Substitutions in a nanobody directed at CbiX

Target, the cobalamin biosynthesis protein CbiX from Nitrosomonadales (possibly a single domain of it): MASAIILFAHGARDPEWARPFHGILARLQQILPDTPVMVAYLECVQPTLADAVTQLAEEGTTSITLIPMFLARGGHLKEDLPKRLDLIRQQHPELNFNISPAIGEVDAILQNLADWVYQEHQRNKKPA

Starting nanobody: EVQLVESGGGLVQAGGSLRLSCVASGITFNNNQAAWYRQPPGNERDWVATIYRSRPYYADSVKGRFTVSRDNAKNTLYLQMNSLEPEDTATYYCWDLYAFIWGQGTLVTVSS

In silico complex, binder last:
Amino acid sequence: MASAIILFAHGARDPEWARPFHGILARLQQILPDTPVMVAYLECVQPTLADAVTQLAEEGTTSITLIPMFLARGGHLKEDLPKRLDLIRQQHPELNFNISPAIGEVDAILQNLADWVYQEHQRNKKPA
Amino acid sequence: EVQLVESGGGLVQAGGSLRLSCVASGITFNNNQAAWYRQPPGNERDWVATIYRSRPYYADSVKGRFTVSRDNAKNTLYLQMNSLEPEDTATYYCWDLYAFIWGQGTLVTVSS
């Protein structure tokens, strides 16, 4: 089974927006060196989500893990992503899509964020 | 040390062509997303083109006129610019998502 990962991001004109994905990609490459990982964008930059799916399908991918890289759900994203996915599934009926919750909805991620915040706060309280 | 070095910019008349090059050292342009951006004088930096593996993507303003390509043996990213117009005047930057670095830029000036 040829599998790939799409990290789906909002996108922005300023490429500094993409810096956190650099960190994620570096870590994923160490643990999944043979798995294609693409960043796809909602706005401003290509590839779009549809572009990324088309490219991976053309490269022989049969299964895609889609990770919405959003901390918060906006109303447009909540409604827009399912609609975009419906169109993509219609265009690629043989592809298997495994769609995760957005990262801001994942309990393990929220726990790690809270732990980091706690530790950062405790560091500032330590006597010199 | 990881570096991207752009070259090939210059002065050209409208309708002309230029080929920009971006040579990488310390990283490989093999499988990650690399891109060209441009910054017109006094304006924000704009996305021009991206290549992921062998598949290119283009901003609407350059589609059909510009071609991005990669030569893995030379570890070089190219931007072939045809039918240049004064609005294409900008400093052109090479960018790599994997290493998250920029080149120094190369100036392209298109005169009427």

The site spanned the target's helical residues Pro15 to Gln29, a strand around Val37 to Val39, a loop containing Val45 to Pro47, and an acidic helix running from Asp51 to Glu59. At the start, the nanobody's CDR3 lay mainly along the first helical stretch, while CDR2 met the strand, loop and acidic helix. Numbering is sequential along each chain and follows no antibody scheme. All structures and outcomes were computed by a model, and none was measured.

In round 1, F100G was predicted to bind more tightly and became the best design so far. Phe100 in CDR3 had rested against target Glu16, Ala18, Arg19 and His22, whereas glycine made a backbone hydrogen bond to Arg19. Binder Gln33, Arg45 and Thr50 gained packing against target Val39, Pro15 and Pro47, respectively, although binder Tyr98 lost its packing against target Gln29. Removing the side chain may have let the nanobody settle more closely.

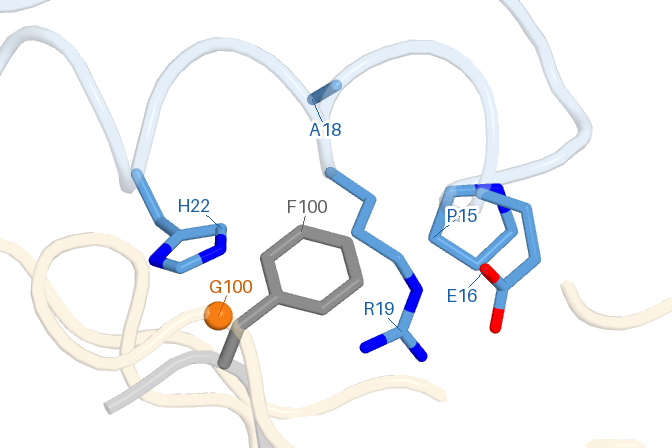
F100G beside target Pro15, Glu16, Ala18, Arg19 and His22, with the old side chain gray, the new residue orange and the target blue. Here and below, any dashes link polar atoms that lie close in one sampled model; a bond that most other predictions lack is treated as absent in the text.

Round 2 added Y57Q/Y58R, which made binding far less likely by the model, and was not kept. Tyr57 in CDR2 had lain against target Gln46, Pro47 and Asp51, hydrogen bonding to the Asp51 backbone and to Gln55, while binder Tyr58 only grazed Gln46. The variant could not be placed reliably, so loss of the Tyr57 ring is only a plausible explanation.

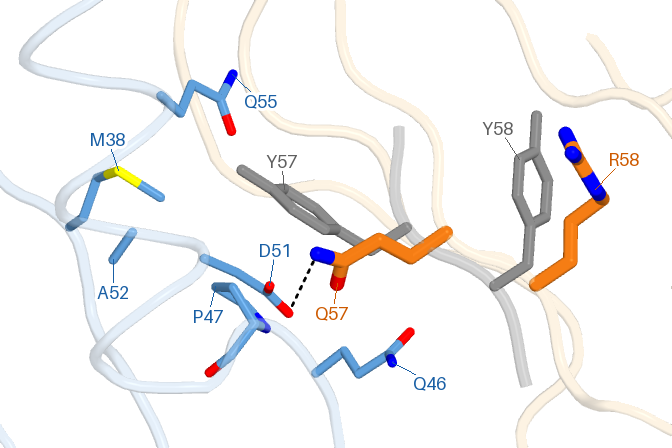
Y57Q/Y58R near target Gln46, Pro47, Asp51 and Gln55.

Y57E/A99G, in round 3, was predicted to bind far more weakly and was dropped. Ala99 in CDR3 had made only marginal contact with target His22. No dependable complex emerged, but glutamate at binder position 57 would both remove aromatic packing and bring a negative charge near target Asp51.

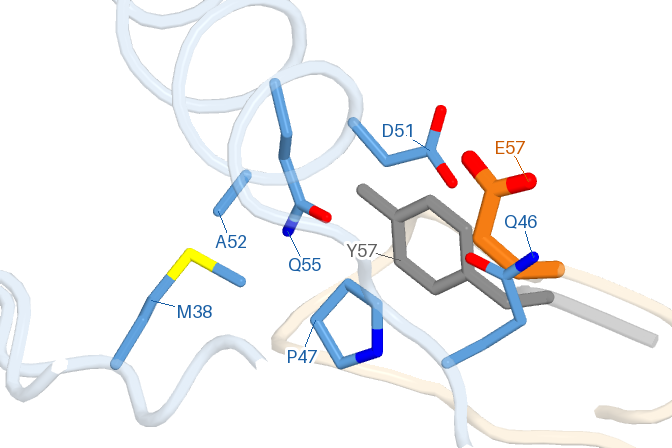
Y57E near target Gln46, Pro47, Asp51 and Gln55.

In round 4, Y98N left predicted binding about the same and was not adopted. Tyr98 in CDR3 had leaned on target Leu25 and hydrogen bonded to the Val37 backbone, whereas asparagine merely brushed target His22 and Leu25. The tyrosine's contacts apparently brought little net benefit.

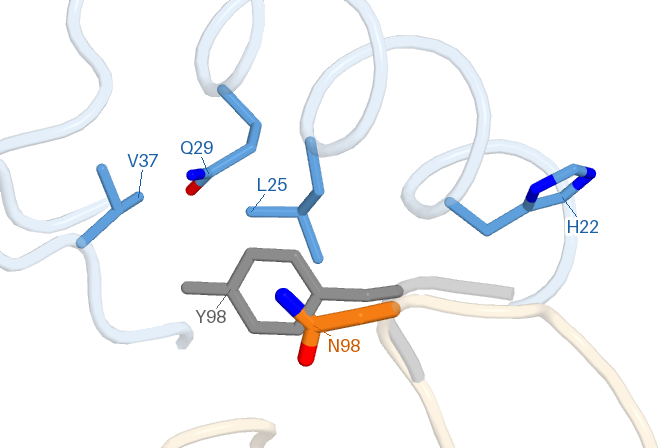
Y98N with target His22, Leu25, Gln29 and Val37.

Round 5 tried R53D/L97E, which was far less likely to bind, by the model, and was discarded. Binder Arg53 had touched target Pro36 and formed a salt bridge with Glu59, and binder Leu97 had nestled among target Ala18, Leu25 and Val39. With no trustworthy structure for the variant, repulsion from Glu59 and burial of a charge in a nonpolar patch both remained possible causes.

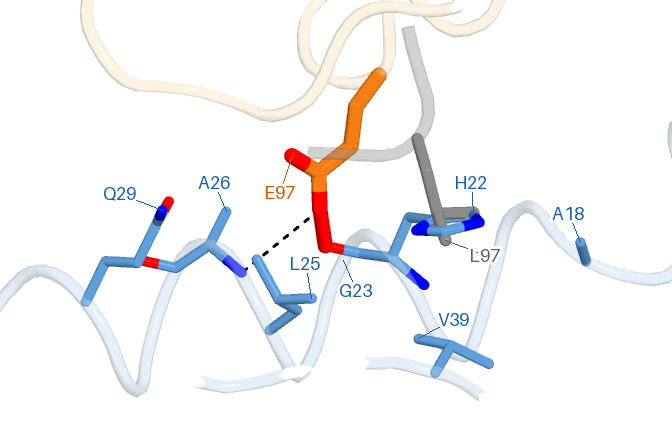
L97E among target residues including Ala18, His22, Leu25 and Val39.

Far weaker binding was predicted for R55S/Y57T in round 6, and the pair was set aside. Arg55 in CDR2 had run alongside target Gln55 and paired with Glu58. The short replacements probably could not reproduce that salt bridge or the broad contact of binder Tyr57, though the model gave no reliable arrangement to inspect.

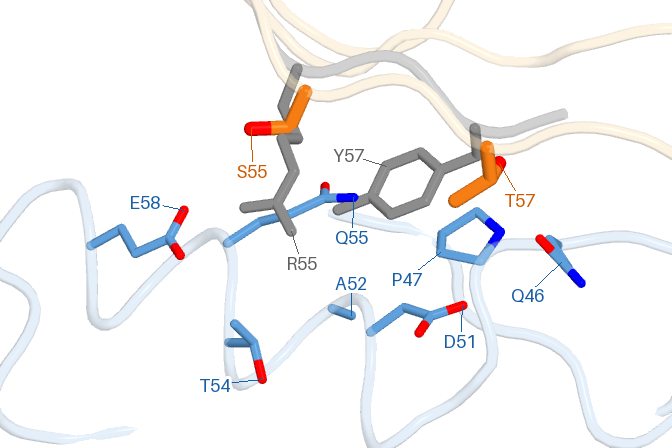
R55S/Y57T near target Pro47, Asp51, Gln55 and Glu58.

In round 7, Y98T/G100L was predicted to bind much more weakly and was not retained. Binder Thr98 had no consistent target contact, while Leu100 kept the backbone hydrogen bond to target Arg19 and also pressed against it. Binder Tyr52 and Leu97 gained contacts, but Gln33 lost its hold on target Val39 and Thr50 its hydrogen bond to target Gln46, suggesting a less favorable seating.

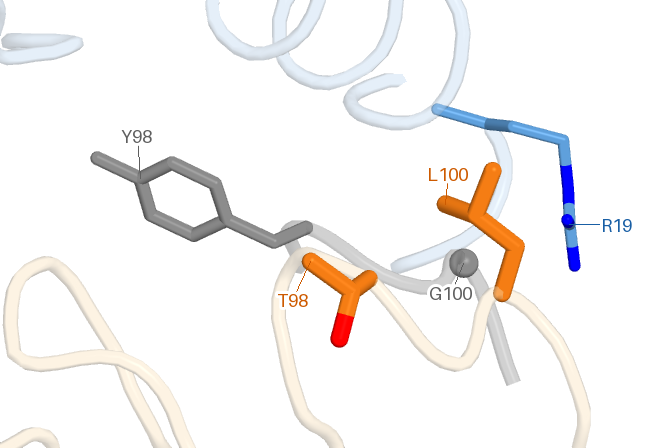
Y98T/G100L beside target Arg19, with the old binder superimposed on the new pose.

N30E, in round 8, was about as likely to bind, by the model, and was not carried forward. Neither residue at this CDR1 position engaged the target steadily, which may explain why the added charge was tolerated.

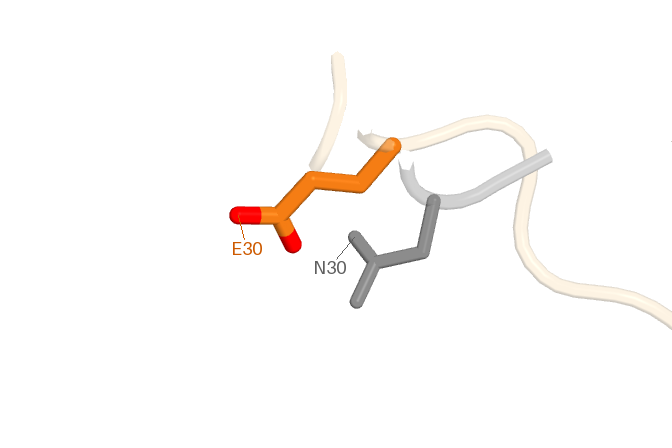
N30E, with no target residue near enough to draw.

Round 9 tested R55S alone, which was predicted to bind more weakly and was rejected. Serine hydrogen bonded to target Gln55, but the salt bridge to Glu58 disappeared. Binder Tyr52 also lost its hydrogen bonds to target Val37 and Gln55, despite some new packing nearby. Arginine's reach and charge probably helped hold CDR2 against the acidic helix.

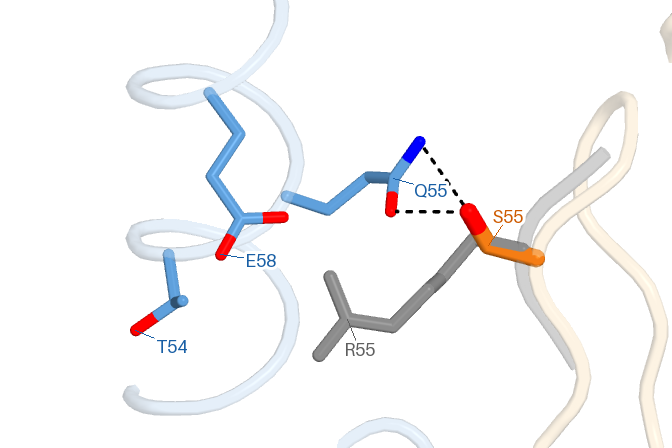
R55S with target Thr54, Gln55 and Glu58.

With Y98H in round 10, predicted binding was essentially unchanged, and F100G alone remained the best design so far. Histidine stayed against target Leu25, lost the hydrogen bond to Val37 and bonded through its backbone to target His22. This again suggested that the tyrosine hydroxyl was dispensable.

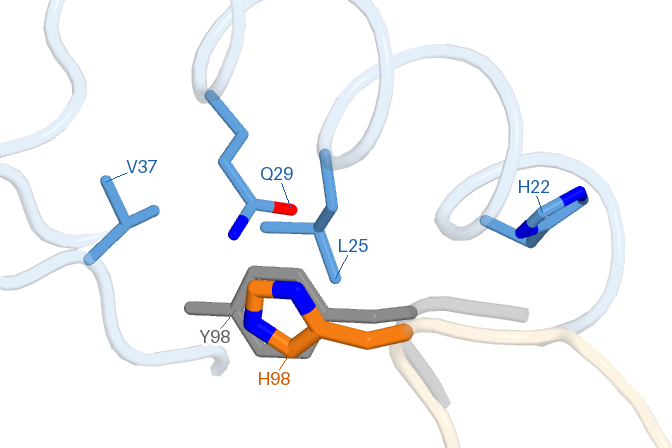
Y98H with target His22, Leu25, Gln29 and Val37.

In round 11, G100S made binding less likely, by the model, so glycine stayed. The backbone hydrogen bond to target Arg19 persisted, and binder Tyr98 regained packing against target Gln29. These contacts did not explain the decline, although glycine's small size or backbone freedom might.

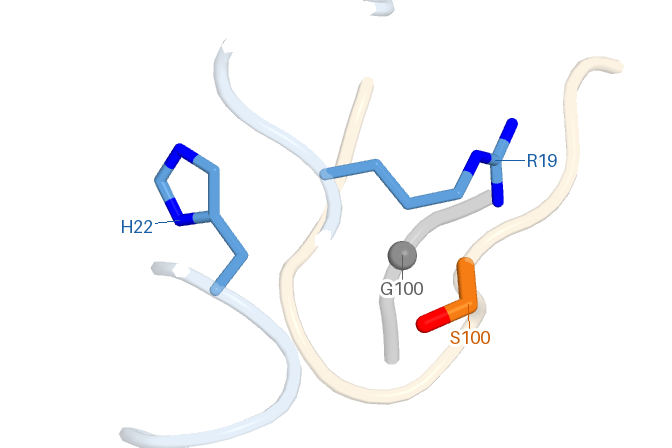
G100S beside target Arg19 and His22.

Y57F/G100F, in round 12, was predicted to bind far more weakly and was dropped. Lacking a hydroxyl, binder Phe57 still met target Pro47 and Asp51 but no longer hydrogen bonded to Asp51 or Gln55. Binder Phe100 recovered its original packing in place of the backbone bond to target Arg19, while binder Arg45, Thr50 and Trp95 lost contacts. Reversing round 1 probably accounted for some of the decline.

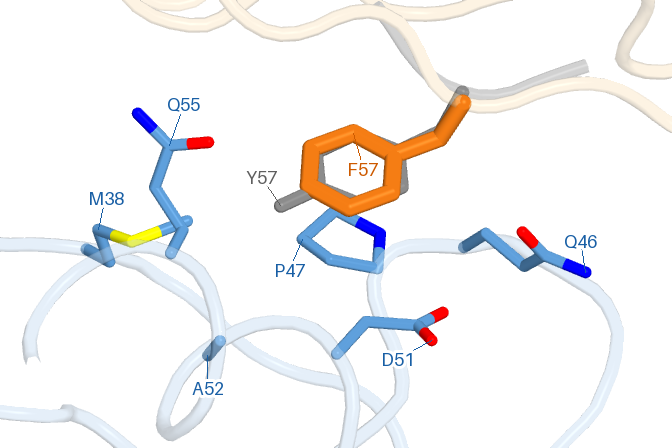
Y57F near target Gln46, Pro47, Asp51 and Gln55.

Round 13 introduced Q33W, which the model found far less likely to bind, and glutamine was retained. Gln33 in CDR1 had sat against target Val39 and hydrogen bonded to its backbone. The variant's placement was uncertain, but tryptophan may have been too bulky to fit beside the strand.

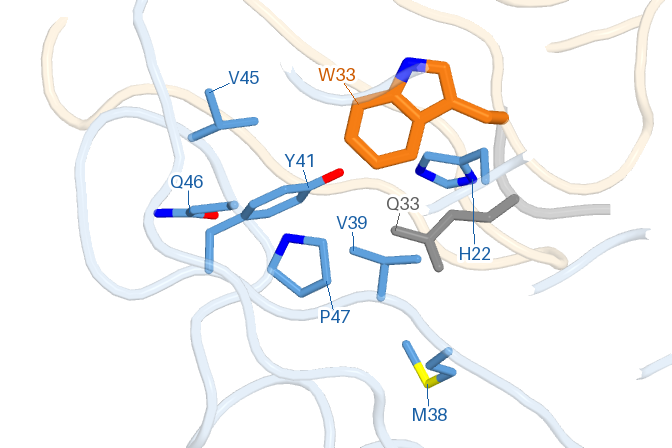
Q33W among target residues including Met38, Val39, Tyr41 and Pro47.

In round 14, N32H/Y98N was predicted to bind more tightly and joined F100G in the best design so far. Asn32 in CDR1 had skimmed target Gln29, and histidine made no persistent contact. Binder Asn98 exchanged the tyrosine's contacts with target Leu25 and Val37 for a backbone hydrogen bond to His22. Since Y98N alone had been neutral, the gain seemed to require His32, by itself or with Asn98, but the contacts did not reveal why.

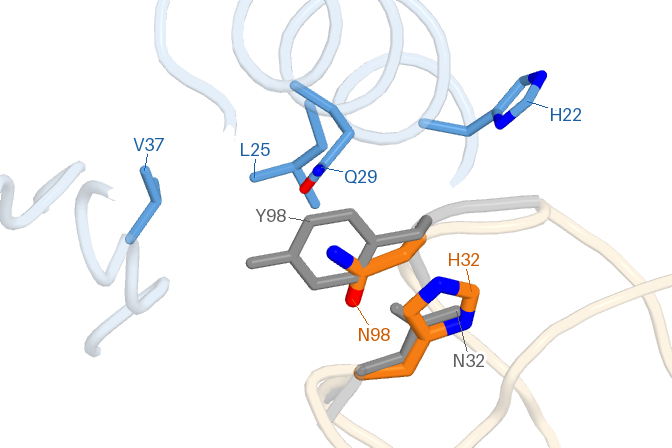
N32H/Y98N with target His22, Leu25, Gln29 and Val37.

Made on that new background, Y57F/G100N in round 15 was predicted to bind more weakly and was not kept. Binder Phe57 preserved the ring's packing but not the hydrogen bonds to target Asp51 and Gln55. Binder Asn100 lay against target Arg19 and His22 without glycine's backbone bond, and binder Ala99 and Trp102 lost hydrogen bonds to target His22 and Glu16, respectively. Either substitution could have been responsible.

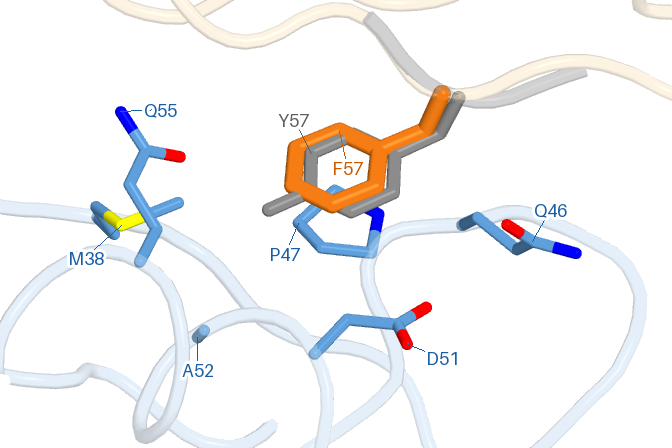
Y57F beside target Met38, Gln46, Pro47, Asp51 and Gln55.

Y52P, in round 16, was less likely to bind, by the model, and was discarded. Tyr52 in CDR2 had rested on target Met38, bonded to the Val37 backbone and used its own backbone to bond to Gln55. Proline, which has neither a hydroxyl nor an amide hydrogen, only packed against target Met38 and Pro47. Binder Arg53 gained packing, but Thr50 and Tyr57 lost hydrogen bonds, suggesting a wider disturbance of CDR2.

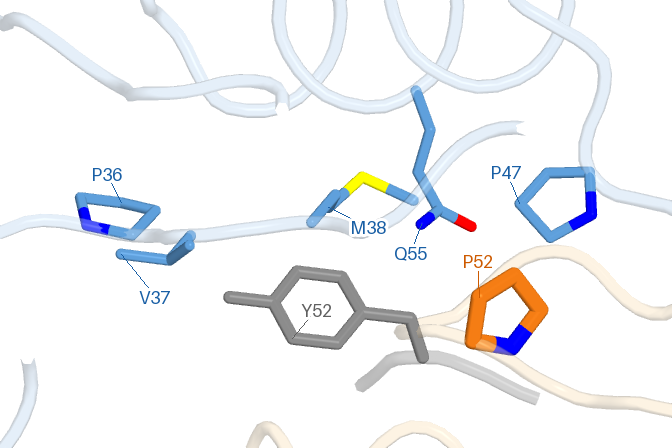
Y52P with target Pro36, Val37, Met38, Pro47 and Gln55.

For Y57A/G100N in round 17, the prediction was far weaker binding, and the pair was rejected. No credible complex was obtained. Because round 15 shared G100N and fared less badly, an aromatic ring at binder position 57 appeared valuable even without its hydroxyl, presumably for covering target Gln46, Pro47 and Asp51.

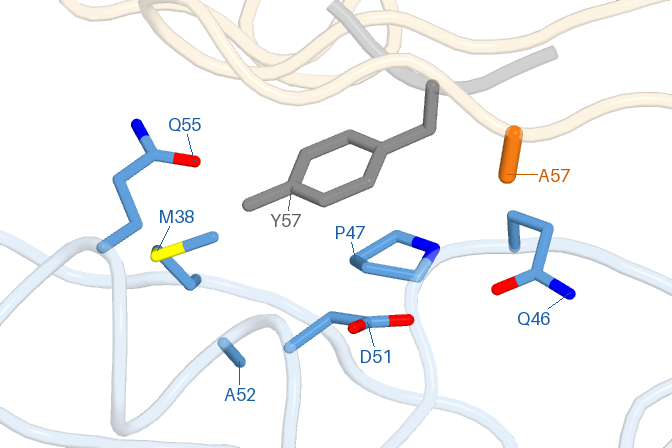
Y57A near target Gln46, Pro47, Asp51 and Gln55.

In round 18, Y52R/G100R was much less likely to bind, by the model, and was not adopted. Binder Arg52 gained a salt bridge with target Glu59 but lost the bond to the Val37 backbone. Binder Arg100 kept its backbone bond to target Arg19 while approaching the like charge of target Arg27. That repulsion, or contacts lost by binder Arg53, Tyr57 and Leu97, may have outweighed the new pairing.

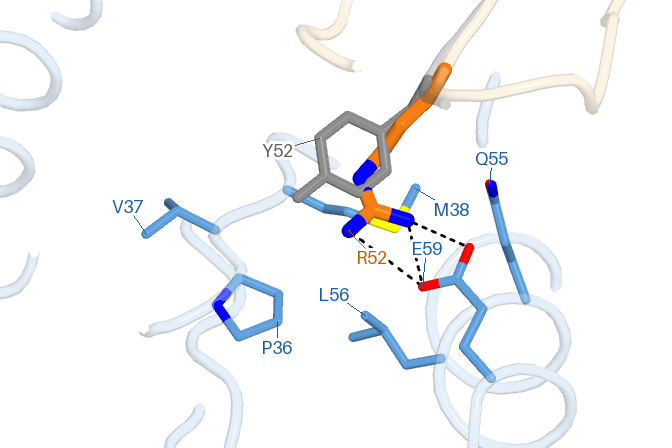
Y52R near target Val37, Met38, Gln55 and Glu59.

Round 19 tested Y52W/Y57L, which was predicted to bind far more weakly and was set aside. Binder Trp52 kept the tyrosine's hydrogen bonds and spread across target Pro36, Val37, Met38, Gln55 and Leu56. Binder Leu57 touched target Pro47 and Asp51 without hydrogen bonding, and binder Thr50 lost its contacts with target Gln46 and Pro47. The losses around position 57 may have dominated, but neither substitution was tested alone.

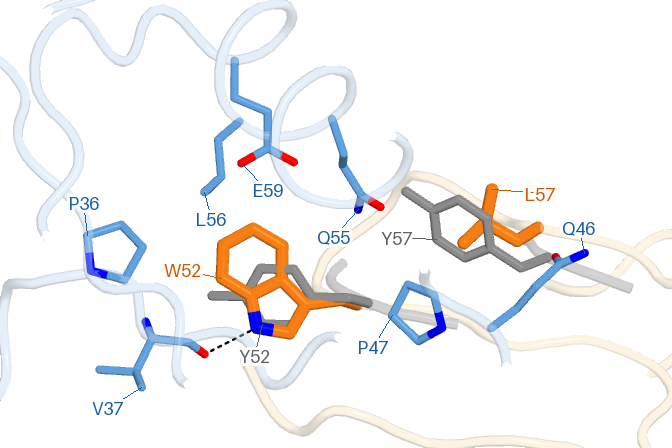
Y52W/Y57L near target Pro36, Val37, Gln46, Pro47, Gln55 and Leu56.

The best design overall carried N32H/Y98N/G100 in place of the original Asn32, Tyr98 and Phe100, combining rounds 1 and 14. It was predicted to bind far more tightly than the start, with a confidently modelled interface.

Final nanobody: EVQLVESGGGLVQAGGSLRLSCVASGITFNNHQAAWYRQPPGNERDWVATIYRSRPYYADSVKGRFTVSRDNAKNTLYLQMNSLEPEDTATYYCWDLNAGIWGQGTLVTVSS

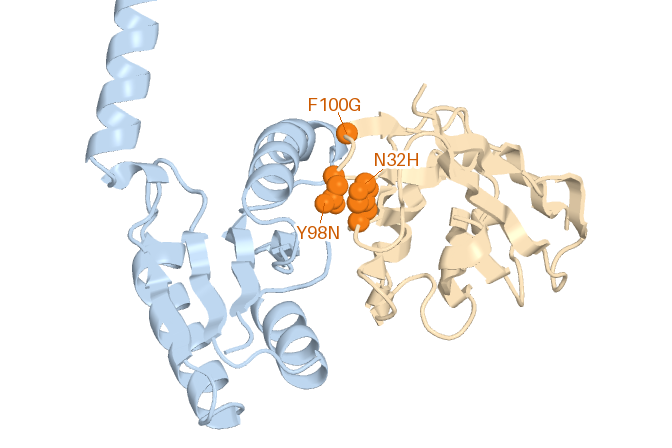
The whole final complex, with the target pale blue, the binder pale orange and the side chains that differ from the start as orange spheres.

Against this target, the predictions favored a CDR2 that combined aromatic packing, hydrogen bonding and positive charge. Binder Tyr52 met the target strand, Tyr57 bridged the loop and acidic helix, and Arg53 and Arg55 paired with target Glu59 and Glu58. Single substitutions supported Tyr52 and Arg55, whereas Tyr57 and Arg53 were changed only alongside other positions. The framework contacts went untested: binder Tyr37, Arg45 and Trp102 surrounded target Pro15, binder Trp47 covered target Val45 and Gln46, and binder Glu44 and Asp46 paired with target Arg13.

Elsewhere in the binder, the predictions favored glutamine at 33 against the target strand and glycine at 100, with nonpolar Leu97 in a hydrophobic patch and the CDR3 backbone bonding to target Arg19 and His22. Binder positions 30 and 98 tolerated the single substitutions tried, and His32 was favored together with Asn98. The changes to avoid, by the model, were a side chain at 100, tryptophan at 33, proline at 52 and serine at 55, and probably also loss of the tyrosine at 57 and acidic residues at 53 or 97.